A nanobody against a zinc-binding alcohol dehydrogenase

The surface this nanobody covers, on a zinc-binding alcohol dehydrogenase from Pseudonocardiaceae, is built from a helix, several strands and the loops around them. The helix presents proline and leucine side chains, one loop carries a neighbouring tyrosine and phenylalanine, and another contributes proline, methionine and alanine. A tryptophan on a strand and a few polar and charged residues complete the site. Every structure described here, and every effect on binding, is predicted by computation rather than measured.

The target sequence, which may be one domain of the enzyme: MRAAVVEAPGSAPVPRERPGPGDGEVRVRVAAAPITPLDRLCASGASYFGPPAVPYVPGVQGVGTAADGRLVWFATPAGMAPGDGSMRESVTVPERDVVALPDGADPVLVAALGLSAVAEAWTRQAQGRADRRVVVDLTS

The starting nanobody: DVQLQASGGGSVQAGGSLRLSCVASQNILLFYLLGWYRQVPGSQRERVALIRFSFTGYAGSVEGRFTISRDNAKNSIYLQMNNLKPEDSAVYYCRAFDDNDYWGQGTQVTVSS

In silico complex, binder last:
């Protein structure tokens, strides 16, 4: 399947074919994968986490459709521990790393705002805010 | 604004145990990369342990002896430190990182021979 791959510490990810996700608890078809400060820090090789195990797919979080039809936000260990991240067509993640989102939520907007801001908005009728993230849109 | 308050440091003999705590002033722990770091004078701050959702990571020098955990209901993270060595003496800092980067003020751990 298509993925963005970091092949050396400090290198930008490049498009590659990767084997599909293995067995897991929740399969997610990825709709949006933000590029976060944590992703850049991990890929740089200069983080306190040490050099990432290369090659790997970056993306510590993403939004997509679970196999059961739910729209979900999910987390990955990419760049911090062995395992590929959200910058691929689909992922498998443990159930505990998944948060269900309301029907009709915009995957790109949720990814851009981050889950903390979305959680606050769920409890309040707040307007969206400008965000500082770049989001990889995998739906097109 | 989020504040992190680290506590639980102290003096202990080699082979002893300590448990560090870090309390956040707001409900931020569920989604952030959480960690403990340490620094001895004259050295750079080093990663000790991290936790995010279902994964944890440890520095090789503490693996098998230290355990990071969190309690989201108490807005707290913990570091259980067992079989302490003099080399573990340092100021320990907690950190929460996502779009923002928050650090605690640190707590001193001193391990005597």
């Amino acid at each position: 399947m298509r993925a963005a791959v970091v092949e050396a510490p400090g290198s930008a990810p490049v498009p590659r074919e990767r084997p599909g996700p293995g067995d897991g608890e929740v399969r997610v078809r990825v709709a949006a994968a933000p590029i976060t400060p944590l992703d850049r820090l991990c890929a740089s090789g200069a983080s306190y986490f040490g050099p990432p195990a290369v090659p790997y797919v970056p993306g510590v979080q993403g939004v997509g459709t679970a196999a059961d039809g739910r729209l979900v936000w999910f987390a990955t260990p990419a760049g911090m521990a062995p395992g590929d991240g959200s910058m691929r067509e689909s992922v498998t993640v443990p159930e505990r790393d998944v948060v269900a989102l309301p029907d009709g939520a915009d995957p790109v907007l949720v990814a851009a705002l981050g889950l903390s801001a979305v959680a606050e908005a769920w409890t309040r009728q707040a307007q969206g805010r400008a965000d500082r993230r770049v989001v990889v849109d995998l739906t097109s | 604004d989020v504040q992190l308050q680290a506590s639980g440091g102290g003096s202990v003999q080699a082979g002893g145990s300590l448990r560090l705590s870090c309390v956040a002033s707001q409900n931020i722990l569920l989604f952030y990369l959480l960690g403990w770091y340490r620094q001895v004078p004259g050295s750079q701050r080093e990663r000790v342990a991290l936790i995010r959702f279902s994964f944890t990571g440890y520095a090789g020098s503490v693996e098998g002896r230290f355990t990071i955990s969190r309690d989201n209901a108490k807005n707290s993270i913990y570091l259980q430190m067992n079989n302490l060595k003099p080399e573990d003496s340092a100021v320990y800092y907690c950190r929460a990182f996502d779009d923002n980067d928050y650090w605690g003020q640190g707590t001193q751990v001193t391990v005597s021979s």

Residues are numbered sequentially along each chain, not by an antibody scheme. Each round makes one or more swaps in the working design, the best nanobody so far, and is judged against it.

The first round changes Phe55 to Gly in the nanobody's CDR2 loop and is predicted to destabilize the complex. The phenylalanine rests against the target's Pro77 and Met80, whereas the glycine variant cannot be placed with confidence. Removing the ring probably costs nonpolar contact and may also loosen the loop. Phe55 stays.

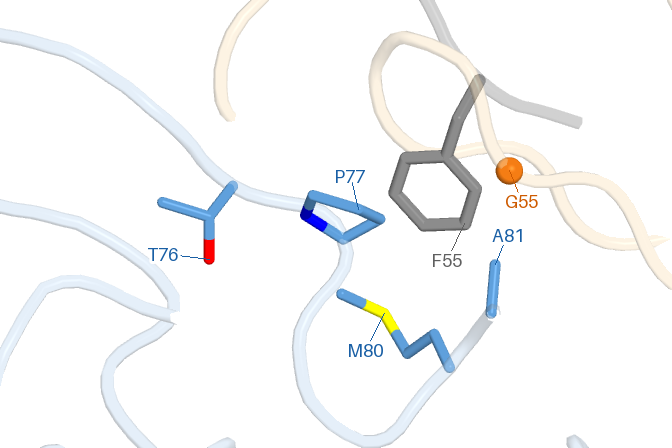
Phe55 to Gly, with the old side chain in gray, the new residue in orange, and the target's Thr76, Pro77, Met80 and Ala81 in blue. In every panel, a dashed line is a polar contact in that particular model; the text follows the consensus of the predictions, so the two can differ.

Round two swaps Leu33 to Ser in CDR1, and the prediction is a less stable complex. Leucine meets a hydrophobic cluster formed by the target's Leu38, Phe49 and Met80. No reliable pose emerges with serine, but a short, polar side chain would plausibly cover such a cluster poorly. The swap is dropped.

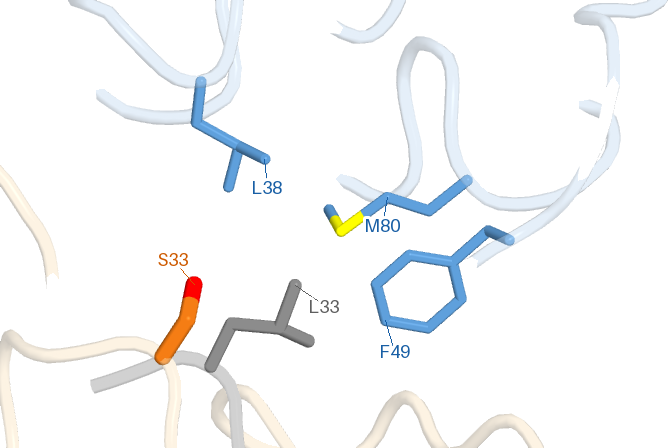
Leu33 to Ser, beside the target's Leu38, Phe49 and Met80.

In round three, Asp99 to Tyr in CDR3 leaves predicted stability about the same. Aspartate forms a salt bridge with the target's Arg133, while tyrosine lies against the target's Thr36 and Pro37 and hydrogen bonds to the backbone of its Ala111. Elsewhere, nanobody Arg52 gains a hydrogen bond to target Gln61, and nanobody Phe97 loses touch with target Leu41. Gains and losses appear to cancel, and the working design is unchanged.

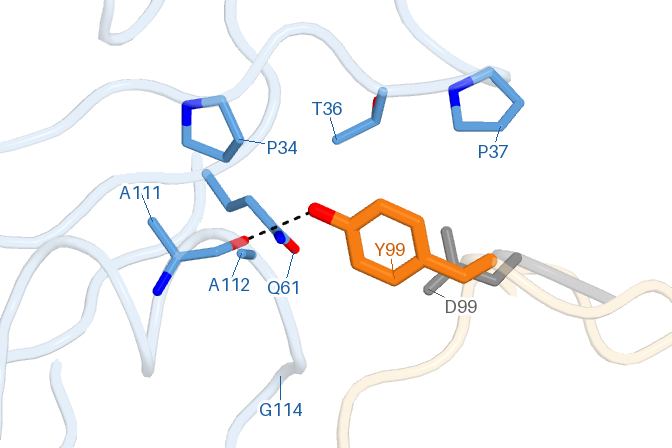
Asp99 to Tyr, with target residues including Thr36, Pro37, Gln61 and Ala111.

Round four, Phe55 to Met, is predicted neither to stabilize nor to destabilize the complex appreciably. On the target, methionine keeps contact with Met80 and trades Pro77 for Phe49 and Ala81. The nanobody's Leu50 and Arg95 pick up target Tyr48, by packing and by a hydrogen bond respectively, while its Leu33 loses target Met80. A flexible hydrophobic chain seems able to stand in for the ring, but with no clear gain it is not adopted.

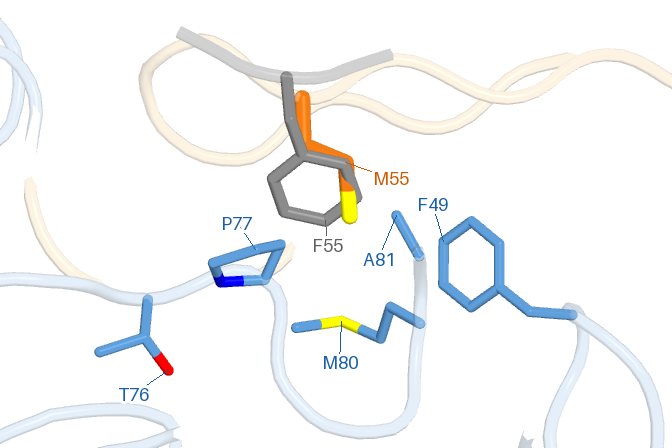
Phe55 to Met, among the target's Phe49, Thr76, Pro77, Met80 and Ala81.

Changing Ser54 to Lys in CDR2, in round five, is predicted to destabilize the complex. Serine sits against the target's Arg96 and hydrogen bonds to its Asp97 through both backbone and side chain. The lysine variant has no dependable pose, so the cause is uncertain, though a long, positive side chain may be unwelcome next to that arginine. Serine is retained.

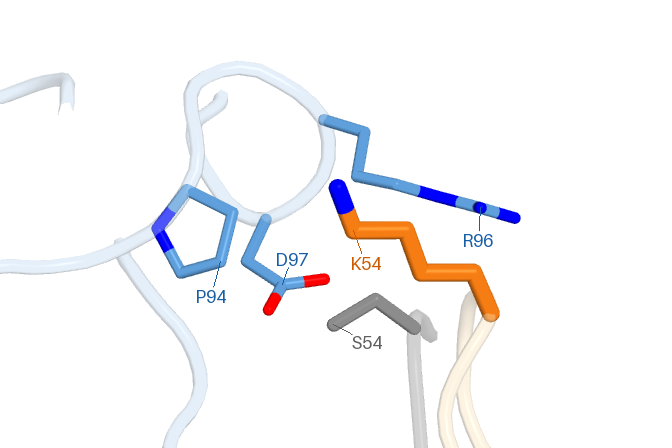
Ser54 to Lys, with the variant overlaid on the earlier design's pose near the target's Pro94, Arg96 and Asp97.

Round six takes Phe53 to Asn, also in CDR2, with little change in predicted stability. The ring contacts the target's Trp73, Ala75 and Asp97, and where the asparagine variant sits is unresolved. The result is therefore weak evidence that a polar residue is tolerated here, and the swap is not carried forward.

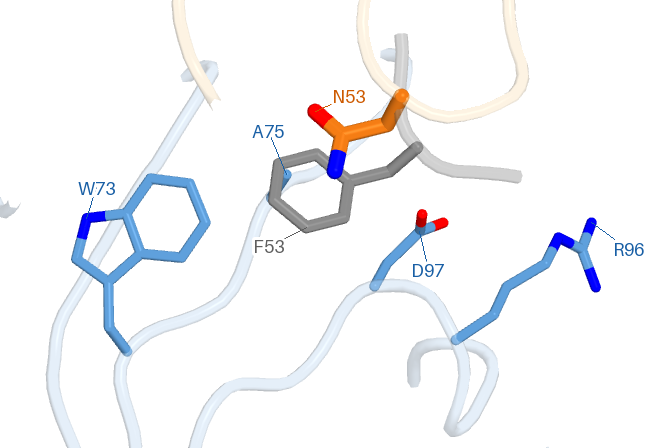
Phe53 to Asn, with the target's Trp73, Ala75, Arg96 and Asp97.

Round seven changes Gly57 to Ser in CDR2 and is predicted to stabilize the complex. Glycine has no consistent contact with the target, and serine only grazes the target's Phe49. Its neighbours do more: nanobody Arg52 gains a hydrogen bond to the backbone of target Thr76, and nanobody Phe55 now reaches target Phe49. Serine allows less backbone freedom than glycine, so it may help by steadying the loop. Ser57 enters the working design.

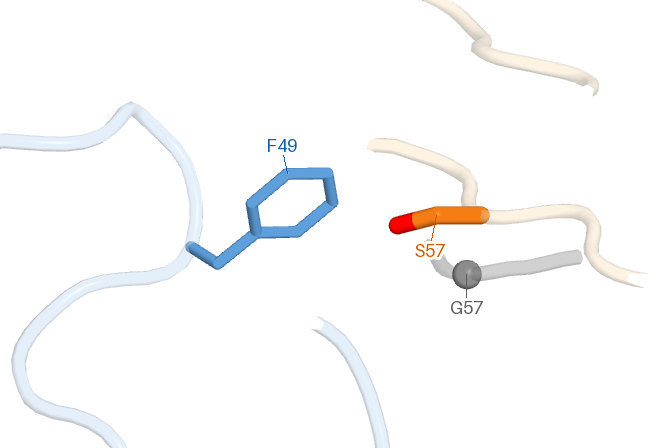
Gly57 to Ser, next to the target's Phe49.

With Phe55 to Glu in round eight, the complex is predicted to lose stability. In the working design the ring spans the target's Phe49, Pro77, Met80 and Ala81, of which glutamate keeps only Pro77. Nanobody Ser57 settles closer to target Phe49, but nanobody Leu33 and Phe53 lose target Met80 and Val99 respectively. A carboxylate is costly to strip of water, and this nonpolar patch probably offers little in return. The swap is discarded.

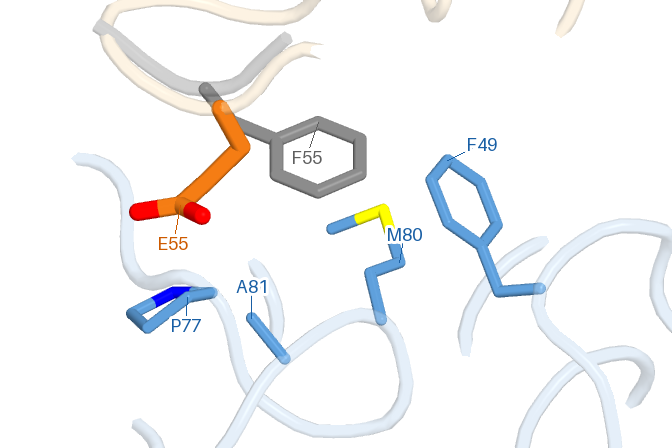
Phe55 to Glu, with the target's Phe49, Pro77, Met80 and Ala81.

Round nine pairs Leu50 to Lys in CDR2 with Phe97 to Leu in CDR3, and together they are predicted to destabilize the complex. Lysine preserves the contact with the target's Phe49, adds a hydrogen bond to that residue's backbone and reaches target Met80. At position 97, the ring covers Pro37, Leu38 and Leu41 of the target's helix, whereas leucine holds only Leu38.

The surroundings shift too. The nanobody's framework Arg47 trades packing against target Tyr48 for new hydrogen bonds to that loop's backbone, its Arg52 loses the bond to target Thr76, and its Phe55 exchanges target Phe49 for Ala75. Thinner coverage of the helix is a plausible cost, but this round cannot separate the swaps. Neither is kept.

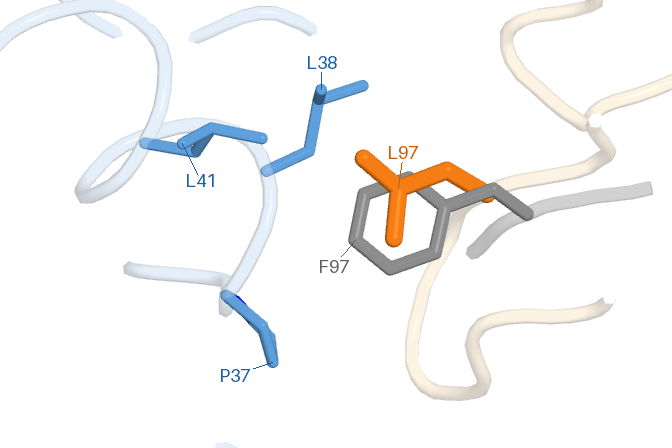
Phe97 to Leu, against the target's Pro37, Leu38 and Leu41.

In round ten, Asp99 to Trp is predicted to stabilize the complex. The salt bridge to the target's Arg133 gives way to packing against its Pro34, Thr36 and Pro37, and nanobody Asp98 gains a hydrogen bond to target Gln61. Proline rings make good partners for aromatic faces. Since tyrosine here only broke even, the broader indole may be what outweighs the lost charge pair. Trp99 is carried forward.

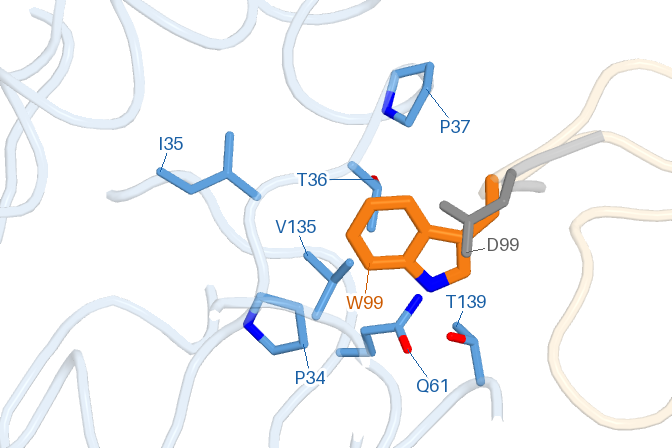
Asp99 to Trp, with target residues including Pro34, Thr36, Pro37 and Gln61.

Round eleven combines Phe53 to Leu with Phe55 to Tyr, and a more stable complex is predicted. At position 53, leucine keeps the target's Ala75 and Asp97 but leaves Trp73 and Val99 for Thr76 and Pro77. At position 55, tyrosine keeps the target's Phe49, Pro77 and Ala81 and gives up Met80.

Around them, nanobody Arg52 gains contact with target Leu38 and Met80, and nanobody Leu50 with target Tyr48. The nanobody's Leu33, Tyr37 and Ser54 lose their packing against the target's Met80, Tyr48 and Arg96 respectively. CDR2 seems to find a better overall fit, although neither swap can be credited alone. Both join the working design.

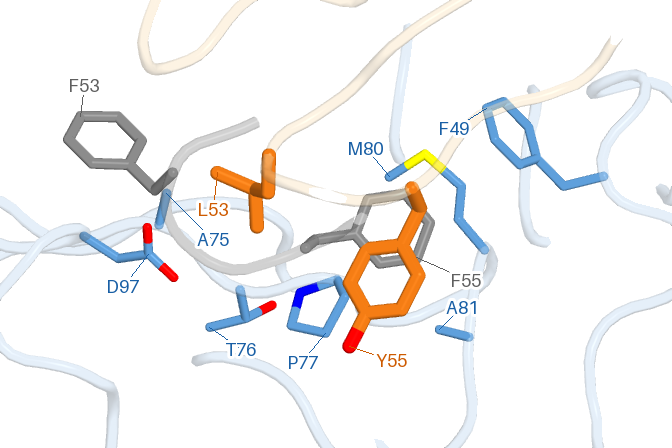
Phe53 to Leu and Phe55 to Tyr, with the target's Phe49, Ala75, Thr76, Pro77, Met80, Ala81 and Asp97.

Round twelve swaps Phe31 to Met in CDR1, which is predicted to stabilize the complex. By this stage the phenylalanine touches the target's Trp73, Phe74, Ala75 and Val99, while methionine touches only Trp73. Nanobody Leu30 also comes onto that tryptophan, nanobody Arg52 exchanges target Leu38 for Pro77, and nanobody Asp98 loses its bond to target Gln61. The contacts do not readily explain the gain, though a flexible, sulfur-containing chain often sits well on an aromatic ring. Met31 is adopted.

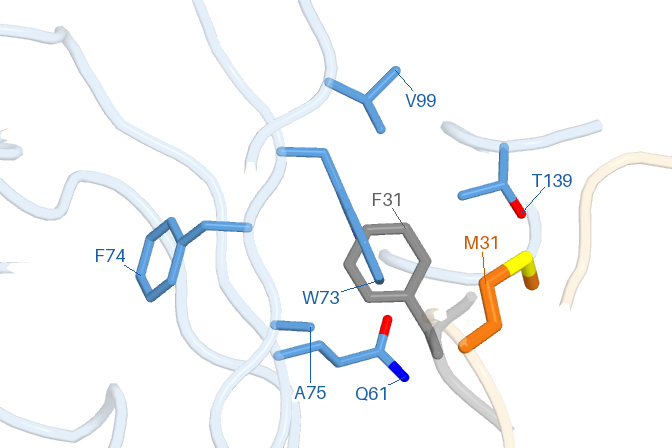
Phe31 to Met, with target residues including Trp73, Phe74, Ala75 and Val99.

Predicted stability holds about level in round thirteen, which changes Thr56 to Ser in CDR2. Either residue merely brushes the target's Phe49, so threonine's extra methyl group appears to matter little. The working design keeps Thr56.

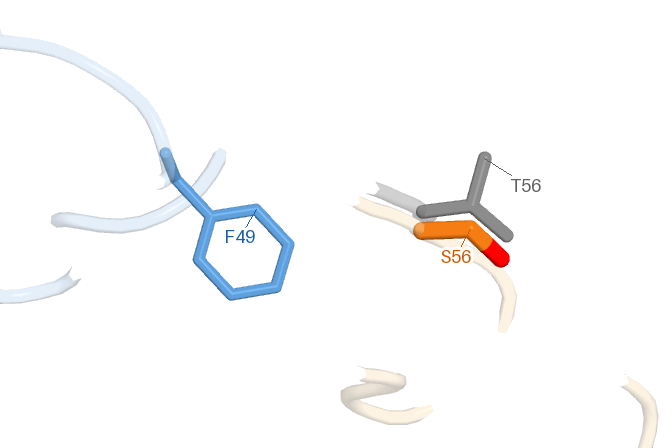
Thr56 to Ser, near the target's Phe49.

Round fourteen makes the swap Phe97 to Leu on its own, and it is predicted to destabilize the complex severely. Phenylalanine lies across the target's Pro37, Leu38 and Leu41, but leucine makes only glancing contact with Leu38 and Leu41. Both side chains are hydrophobic, which suggests that the helix needs the reach and flat face of the ring. Phe97 stays.

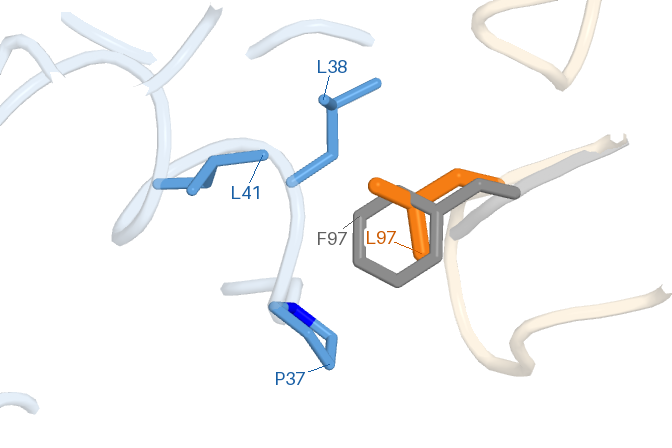
Phe97 to Leu as a single swap, with the target's Pro37, Leu38 and Leu41.

In round fifteen, Trp99 to Asn yields a complex predicted to be less stable. The indole now rests against the target's Thr36, Pro37 and Arg133, and asparagine retains only Pro37. Next door, nanobody Asp98 loses its packing with target Thr36 and Leu38, along with its hydrogen bond to the Leu38 backbone. Tryptophan thus seems both to cover the surface and to hold its neighbour in place, and it is retained.

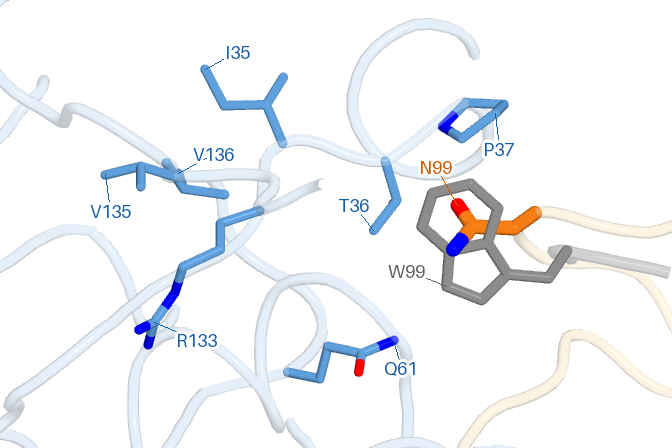
Trp99 to Asn, with target residues including Thr36, Pro37 and Arg133.

Round sixteen changes Ser54 to Gly and is predicted to leave the complex about as stable as before. In this working design serine no longer bonds to the target's Asp97 and only skims its Arg96, while glycine makes no lasting contact. There is apparently little left to lose. The earlier lysine result may reflect added bulk and charge, or hydrogen bonds that mattered in that earlier design. Ser54 remains.

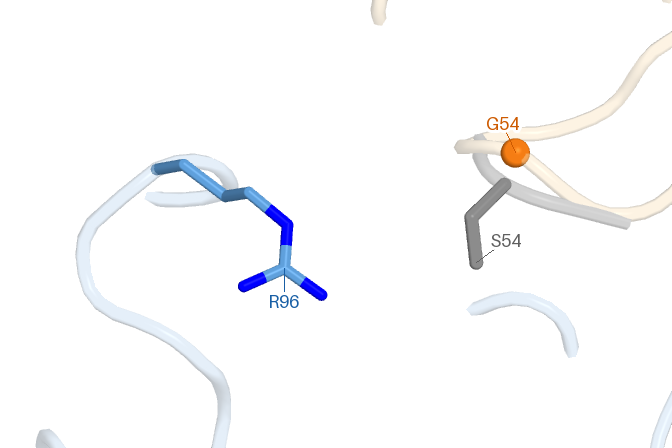
Ser54 to Gly, beside the target's Arg96.

The best design overall is the one reached in round twelve, carrying Phe31 to Met, Phe53 to Leu, Phe55 to Tyr, Gly57 to Ser and Asp99 to Trp. It is predicted to form a far more stable complex than the starting nanobody, and its interface is modelled with confidence.

Its sequence: DVQLQASGGGSVQAGGSLRLSCVASQNILLMYLLGWYRQVPGSQRERVALIRLSYTSYAGSVEGRFTISRDNAKNSIYLQMNNLKPEDSAVYYCRAFDWNDYWGQGTQVTVSS

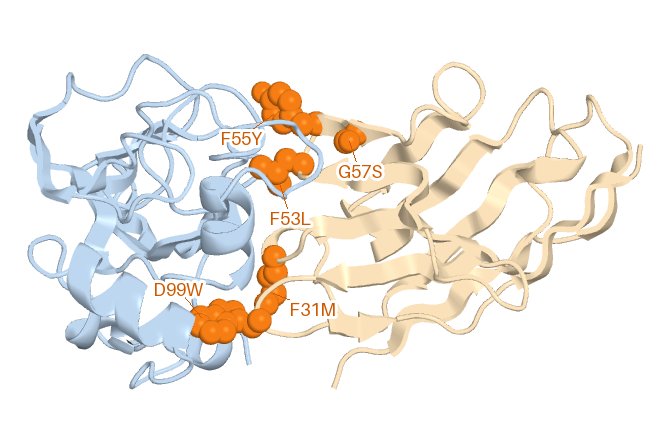
The whole final complex, with the target in pale blue, the nanobody in pale orange and the side chains that differ from the start as orange spheres.

Against this target, the predictions favor broad nonpolar coverage supported by hydrogen bonds to the target's backbone. In CDR3, that means phenylalanine at position 97 over the target's Pro37, Leu38 and Leu41, and tryptophan at 99 over its Thr36 and Pro37, even at the price of a salt bridge. Between them, nanobody Asp98 bonds to target Thr36 and the Leu38 backbone. In CDR1, they favor leucine at 33 against the target's Leu38 and Phe49, and methionine at 31, which joins nanobody Leu30 on target Trp73.

In CDR2, the predictions favor a large, mostly nonpolar side chain at 55 for the target loop bearing Pro77 and Ala81, with tyrosine there and leucine at 53 the best combination tried. Serine is preferred to glycine at 57, and in the final model it bonds to the backbone of target Tyr48. Nanobody Arg52 bonds to the backbone of target Val60 and Thr76, and nanobody Leu50 covers target Tyr48 and Phe49, though no round isolates either. Positions 54 and 56 tolerate a smaller residue. The changes to avoid are glycine or glutamate at 55, lysine at 54, a small polar residue at 33 or in place of Trp99, and above all leucine in place of the ring at 97.